# Mutating a nanobody against an Actinokineospora carrier domain-containing protein

The target, a carrier domain-containing protein from Actinokineospora or one domain of it: MSGVPGGARTIEAVTRFVLERFLPDVPADELDPDLDLVAAGVLDSLGVLRLLTWLQDTYDVPAHEVDLVELRSVRAVARLAETPVRAG

The starting binder, a nanobody: EVQLQESGGGLVQAGGSLRLSCAASGRTSSISVVGWFRQAPGKEREFVAEIDISSGSTYYADSVKGRFTISRDNAKNTVYLQMNSLKPEDTAVYYCAALIVSSILPLYWGQGTQVTVSS

Predicted structure:
């Protein structure tokens, strides 16, 4: 059953990545997609490298065009991953 | 503006050791994190290890913990990956990547160095 738009599936994929790497003890349905990952201490400089690499490999996001604000929450990351900004 | 060159790959017997180098040139003063990744044929590129250049903090994938050590020599703008107790499953092209500190987060990649571990 996948009547949810692609945004929900992308949020699920980003949530899974964040939990597996940064919060392995947190169930997926307990991570607020709007939680500020930097302010919460979840995402640091080491985490940013891994997240950007994953985004580049999975969604073709050009890392040199990413602002840190676009990585501050699961929803923001998911929006970035689904945006067709590859042309410029 | 930042160029990365990996070296030190090669063919080694299982149980052996190799040290990879990632030499940075260009505008290296703004590099914040250097990481090592690897990609075996037919597999997704996977994280291996990373180091924060200013603090020295490190992080390792579970599959290499205790066998691999990442270190830095800031005077030489070089990051090393010491790989001990190598296994055939460590066979891959190894890439280094550098994250730059700025309002935009540029990520630069080297071209890769082949590591082949024979059984």

The site includes a helical stretch of the target, where Leu46, Val48, Leu49 and Leu52 lie among the polar Ser45, Arg50, Thr53, Gln56 and Asp57, and a loop from Ala63 to Asp67 that leads into Leu68. The binder meets the helix with its framework and all three complementarity-determining regions (CDRs), while CDR3 also reaches the loop. Numbering is sequential along each chain and follows no antibody scheme. Every structure and binding effect described here is computed rather than measured. Each design is made from, and compared with, the best so far, called the incumbent.

1. Leucine 99 to lysine and proline 106 to methionine both alter CDR3. Leu99 rests against target Val48 and Leu49, while Pro106 only grazes target Ala63 and His64. Predicted binding is greatly reduced, and no reliable bound arrangement emerges. Burying a charge against hydrophobic residues is a likely cause, although the two mutations cannot be separated.

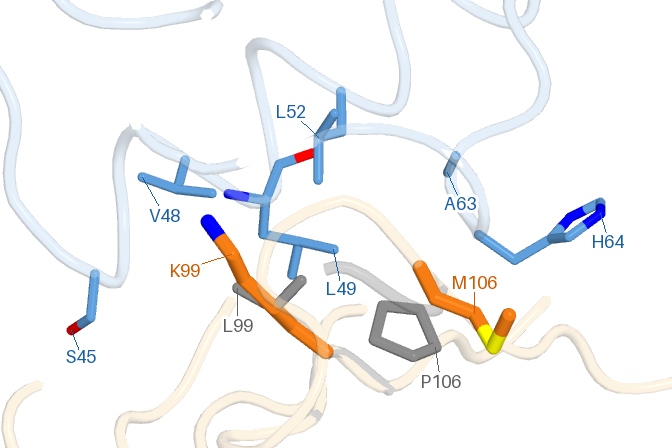
Leucine 99 to lysine and proline 106 to methionine, overlaid on the incumbent's pose, with old side chains gray, new ones orange, and target residues, including Val48, Leu49 and His64, blue. In every panel, a dashed line is a polar contact in that particular model; the discussion ignores those that don't recur across predictions.

2. Leucine 107 to valine shortens a CDR3 side chain that contacts target Leu49, Leu52 and Ala63. Predicted binding is essentially unchanged, so leucine stays. Valine reaches the same three residues, suggesting that a smaller hydrophobic group suffices.

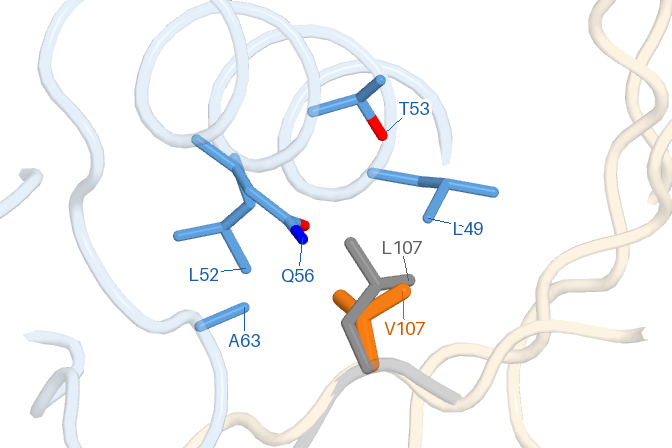
Leucine 107 to valine, beside target Leu49, Leu52 and Ala63.

3. Glutamate 50 to valine replaces a CDR2 residue that lies against target Leu46 and Arg50 and forms a salt bridge with the latter. The design ranks far lower and cannot be placed confidently on the target. Valine probably leaves the arginine without a nearby countercharge.

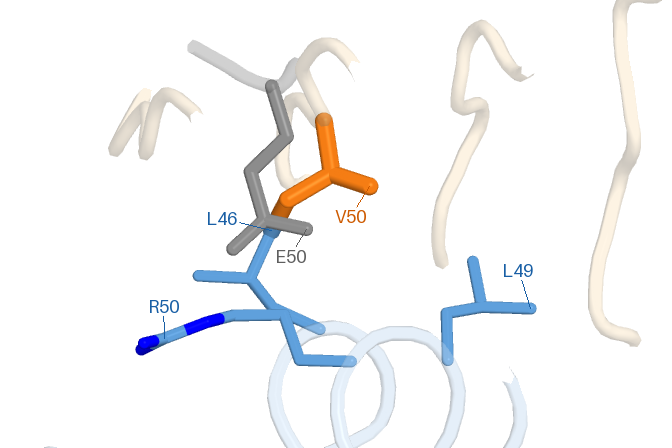
Glutamate 50 to valine, beside target Leu46, Leu49 and Arg50.

4. Glutamate 50 to proline changes the same partner of target Leu46 and Arg50. The result is a much poorer predicted binder, again without a dependable pose. Proline, like valine, lacks the charge, and it may also distort the binder's strand.

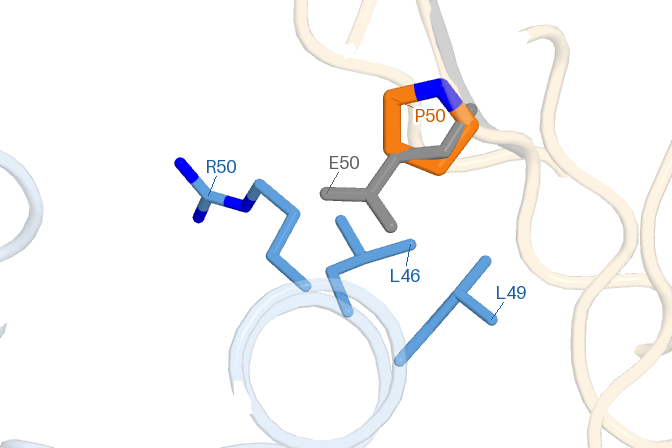
Glutamate 50 to proline, overlaid on the incumbent's pose near target Leu46 and Arg50.

5. Valine 33 to threonine swaps a methyl for a hydroxyl in CDR1, where valine touches target Ser45, Leu46 and Leu49. The modelled interface deteriorates sharply, leaving no convincing complex. Since the two side chains are similar in shape, the likely cost is placing a polar group against the leucines.

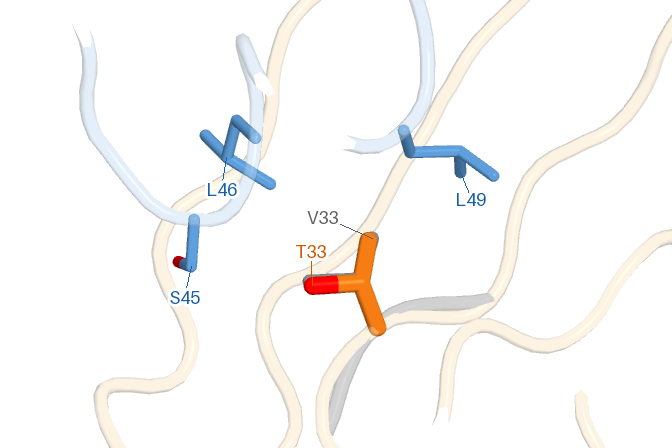
Valine 33 to threonine, overlaid on the incumbent's pose near target Ser45, Leu46 and Leu49.

6. Tyrosine 59 to aspartate in CDR2 accompanies leucine 105 to isoleucine in CDR3. Tyr59 leans on target Arg50; Leu105 contacts target Leu68 and shares a backbone hydrogen bond with target Val66. Predicted binding is improved, and both mutations enter the incumbent. Asp59 takes over the Arg50 salt bridge from binder Glu50. Ile105 shifts to target His64, binder Pro106 settles against target Leu52, Ala63 and Leu68, and CDR3 gives up some packing on target Glu65 and Leu49. Either the new charge pair or the rearranged loop could explain the gain.

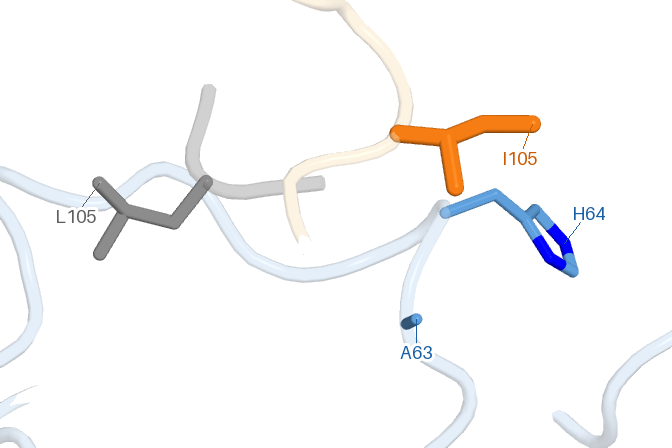
Leucine 105 to isoleucine near target Ala63 and His64, with the previous binder overlaid on the new pose.

7. Isoleucine 104 to leucine moves a branch in a CDR3 side chain that now only brushes target Ala63, His64 and Val66. The design ranks about level and is not kept. Leucine also makes little contact, which may explain the indifference, though binder Val101 newly touches target Leu68.

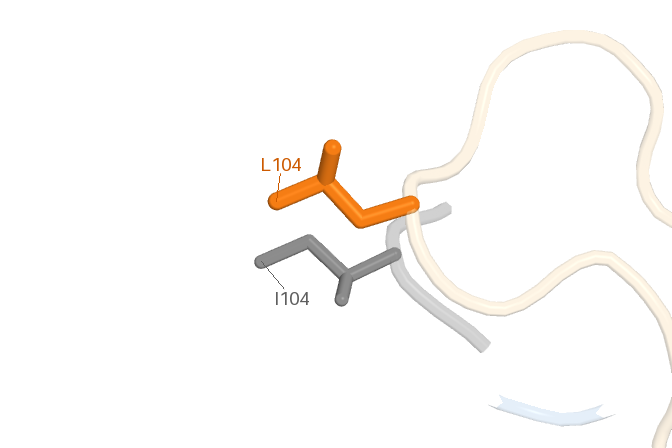
Isoleucine 104 to leucine, with no target residue close enough to draw.

8. Aspartate 59 to arginine reverses the charge paired with target Arg50, while isoleucine 105 to methionine replaces the residue against target His64. Predicted binding is reduced. Arg59 pairs with target Asp44 and touches Leu46; Met105 contacts target Val48 and Leu68 and bonds backbone to backbone with Val66. Binder Pro106 loses its packing. The new contacts apparently fail to repay those lost, but neither mutation can be blamed alone.

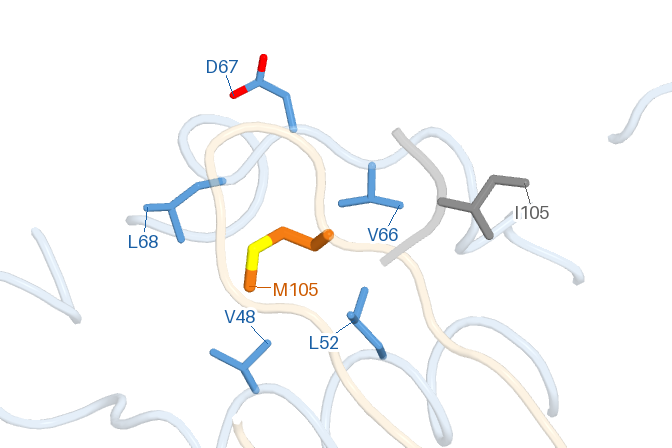
Isoleucine 105 to methionine near target Val48, Val66 and Leu68, with the previous binder overlaid on the new pose.

9. Aspartate 52 to lysine changes a CDR2 residue that hydrogen-bonds to target Ser45. This design is a poorer predicted binder, even though lysine forms a salt bridge with target Asp44 and lies against Leu46. The short aspartate's hydrogen bond may be worth more than a charge pair made by a long, flexible side chain.

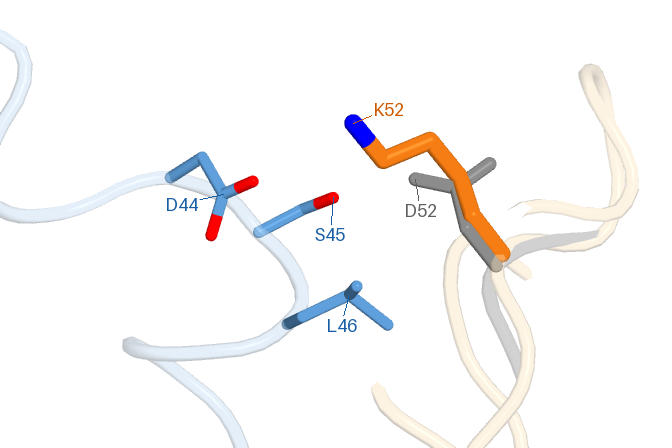
Aspartate 52 to lysine, beside target Asp44, Ser45 and Leu46.

10. Proline 106 to serine replaces the ring that sits against target Leu52, Ala63 and Leu68. The modelled interface improves, and serine is carried forward. It makes little contact itself, but binder Ile105 leaves target His64 for Val48 and gains a backbone hydrogen bond with target Glu65, which binder Ile104 now touches. Releasing proline's backbone constraint probably lets CDR3 align better with the target loop.

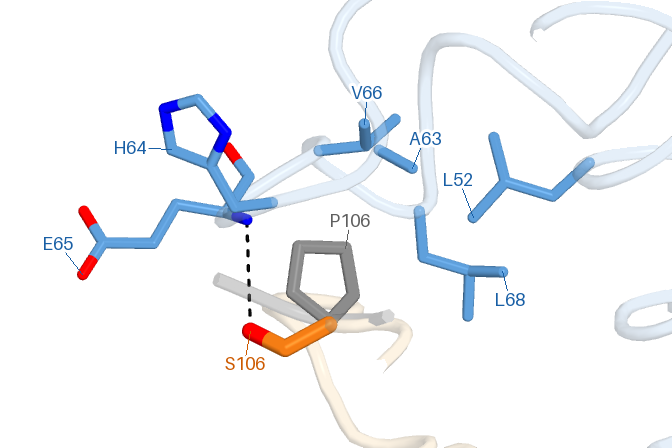
Proline 106 to serine, near target Leu52, Ala63, Glu65 and Leu68.

11. Isoleucine 105 to leucine restores the starting residue. Ile105 now contacts target Val48, Val66, Leu68 and Leu71, with backbone hydrogen bonds to Glu65 and Val66. Predicted binding is about unchanged, and isoleucine remains. Leucine keeps all these interactions, so this hydrophobic patch seems to accept either isomer.

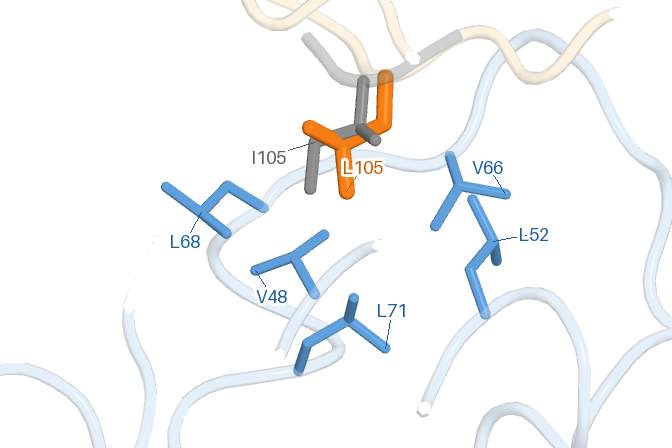
Isoleucine 105 to leucine, among target Val48, Val66, Leu68 and Leu71.

12. Serine 57 to phenylalanine enlarges a CDR2 residue that skims target Leu46. The ranking hardly moves, and the incumbent stands. The ring makes no firmer contact, suggesting that this position is peripheral.

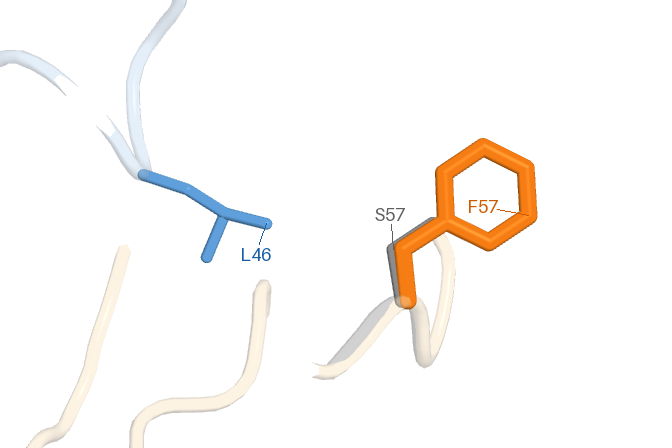
Serine 57 to phenylalanine, near target Leu46.

13. Isoleucine 51 to valine trims another CDR2 residue at the margin of target Leu46. The design is an equivalent predicted binder and is set aside. Valine's contact is just as faint, so the missing methyl probably contributes little to the interface.

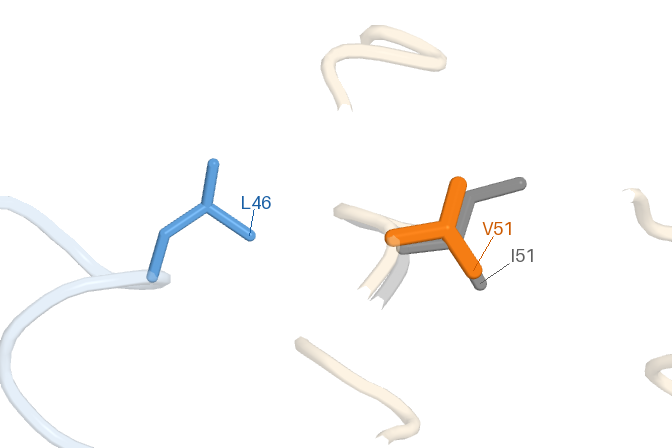
Isoleucine 51 to valine, near target Leu46.

14. Leucine 99 to methionine comes with leucine 107 to threonine. Leu99 contacts target Val48 and Leu49; Leu107 touches target Leu52 and Ala63 and bonds to the latter's backbone. Predicted binding holds steady, and neither mutation is kept. Met99 retains both contacts and adds target Ser45, while Thr107 keeps only the backbone bond. Methionine plausibly preserves the hydrophobic fit, although opposing effects could cancel.

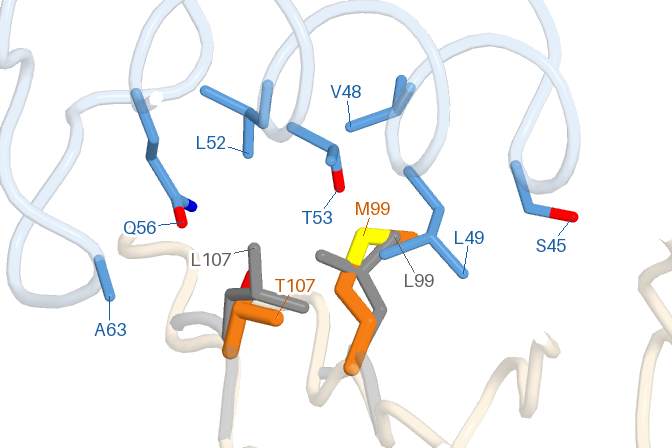
Leucine 99 to methionine and leucine 107 to threonine, near target Val48, Leu49, Leu52 and Ala63.

15. Serine 57 to aspartate is paired with serine 103 to threonine in CDR3. Ser57 grazes target Leu46, and Ser103 shares a backbone hydrogen bond with target Leu68. The design ranks alongside the incumbent, which stays. The aspartate remains peripheral and Thr103 has no consistent contact, suggesting that the Leu68 bond is dispensable.

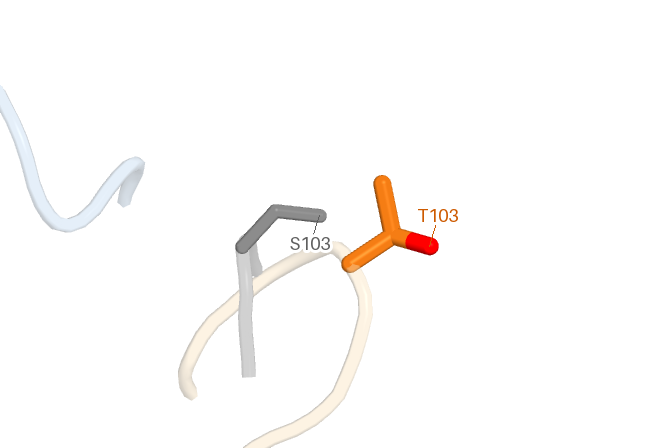
Serine 103 to threonine, with the previous binder overlaid on the new pose and no target residue close enough to draw.

16. Threonine 58 to glycine removes a CDR2 side chain in slight contact with target Leu46. The modelled interface is about as good as before, and threonine is retained. Glycine makes no lasting contact, but there is apparently little to lose.

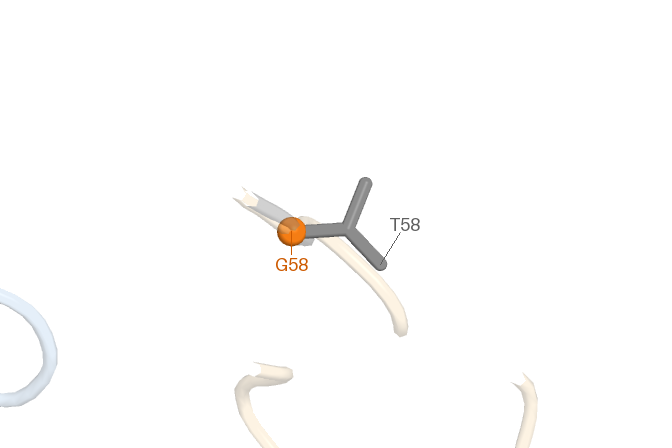
Threonine 58 to glycine, with no target residue near enough to show.

17. Isoleucine 51 to aspartate and serine 103 to phenylalanine alter, respectively, a residue brushing target Leu46 and one bonded to the backbone of target Leu68. Predicted binding is effectively unchanged, and neither is adopted. Both interactions persist, the bond presumably because it uses only main-chain atoms. Position 51 usually faces a nanobody's core, however, so a charge there could carry a folding cost.

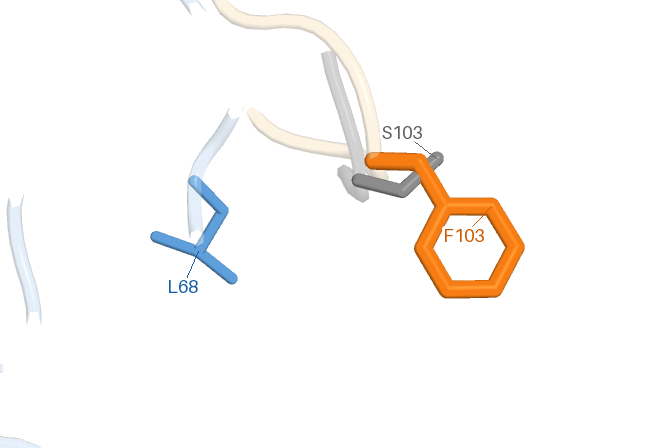
Serine 103 to phenylalanine, beside target Leu68.

18. Isoleucine 104 to leucine recurs, now with Ile104 resting against target Glu65. The design ranks higher and becomes the incumbent. Leu104 spans target Glu65, Val66 and Asp67, and binder Leu107 gains contact with target Thr53. The same mutation is neutral in design 7, which differs only in having Pro106. Serine there probably positions the loop so that leucine's shape becomes useful.

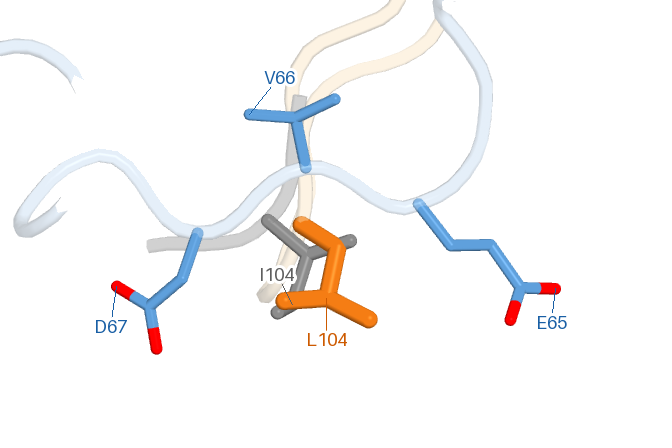
Isoleucine 104 to leucine, beside target Glu65, Val66 and Asp67.

19. Serine 106 to glutamine lengthens a side chain that now hydrogen-bonds to the backbone of target Glu65. The modelled interface deteriorates. Gln106 lies against target His64 instead, while binder Leu104 loses target Val66 and binder Leu107 loses target Thr53. Glutamine is probably too long to make serine's bond without displacing its neighbours.

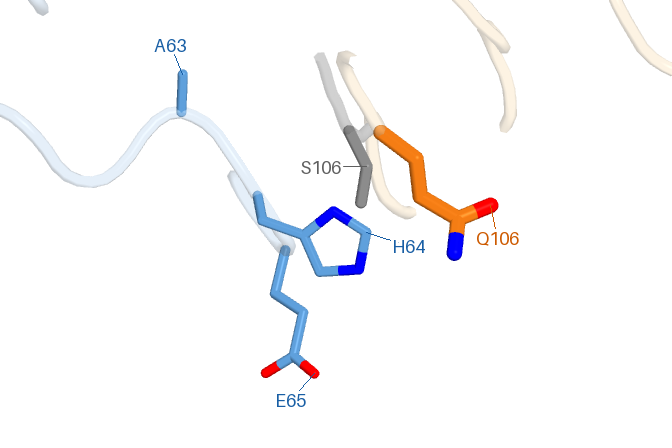
Serine 106 to glutamine, beside target Ala63, His64 and Glu65.

Design 18 is the best overall, ranking far above the start with a confidently predicted interface. It carries tyrosine 59 to aspartate, isoleucine 104 to leucine, leucine 105 to isoleucine and proline 106 to serine.

Its sequence: EVQLQESGGGLVQAGGSLRLSCAASGRTSSISVVGWFRQAPGKEREFVAEIDISSGSTDYADSVKGRFTISRDNAKNTVYLQMNSLKPEDTAVYYCAALIVSSLISLYWGQGTQVTVSS

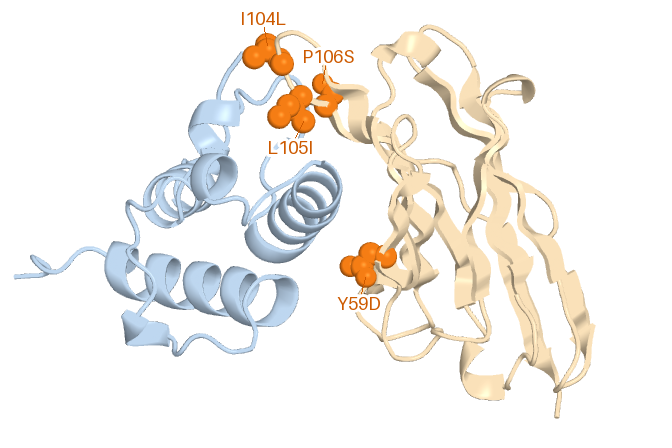
The final complex, with the target pale blue, the binder pale orange and side chains that differ from the start as orange spheres.

Against the target helix, the predictions favor a hydrophobic centre with polar partners around it. Binder Val33 and Leu99 cover target Leu46, Val48 and Leu49. Binder Asp52 bonds to target Ser45, and the acidic Glu50 and Asp59 meet target Arg50. The binder's framework residues Phe37, Arg45, Phe47 and Trp109 add contacts that no mutation tests.

Along the target loop, the predictions favor a CDR3 that pairs backbone to backbone, with leucine at 104, isoleucine or leucine at 105, and a small hydrogen-bonding serine at 106. Binder positions 51, 57, 58, 103 and 107 tolerate the substitutions tried but show no gain. The choices to avoid in the binder are a polar group at 33, valine or proline at 50, lysine at 52, and proline or glutamine at 106. Positive charge at 59 or 99 also looks unfavorable, though that evidence comes only from paired mutations.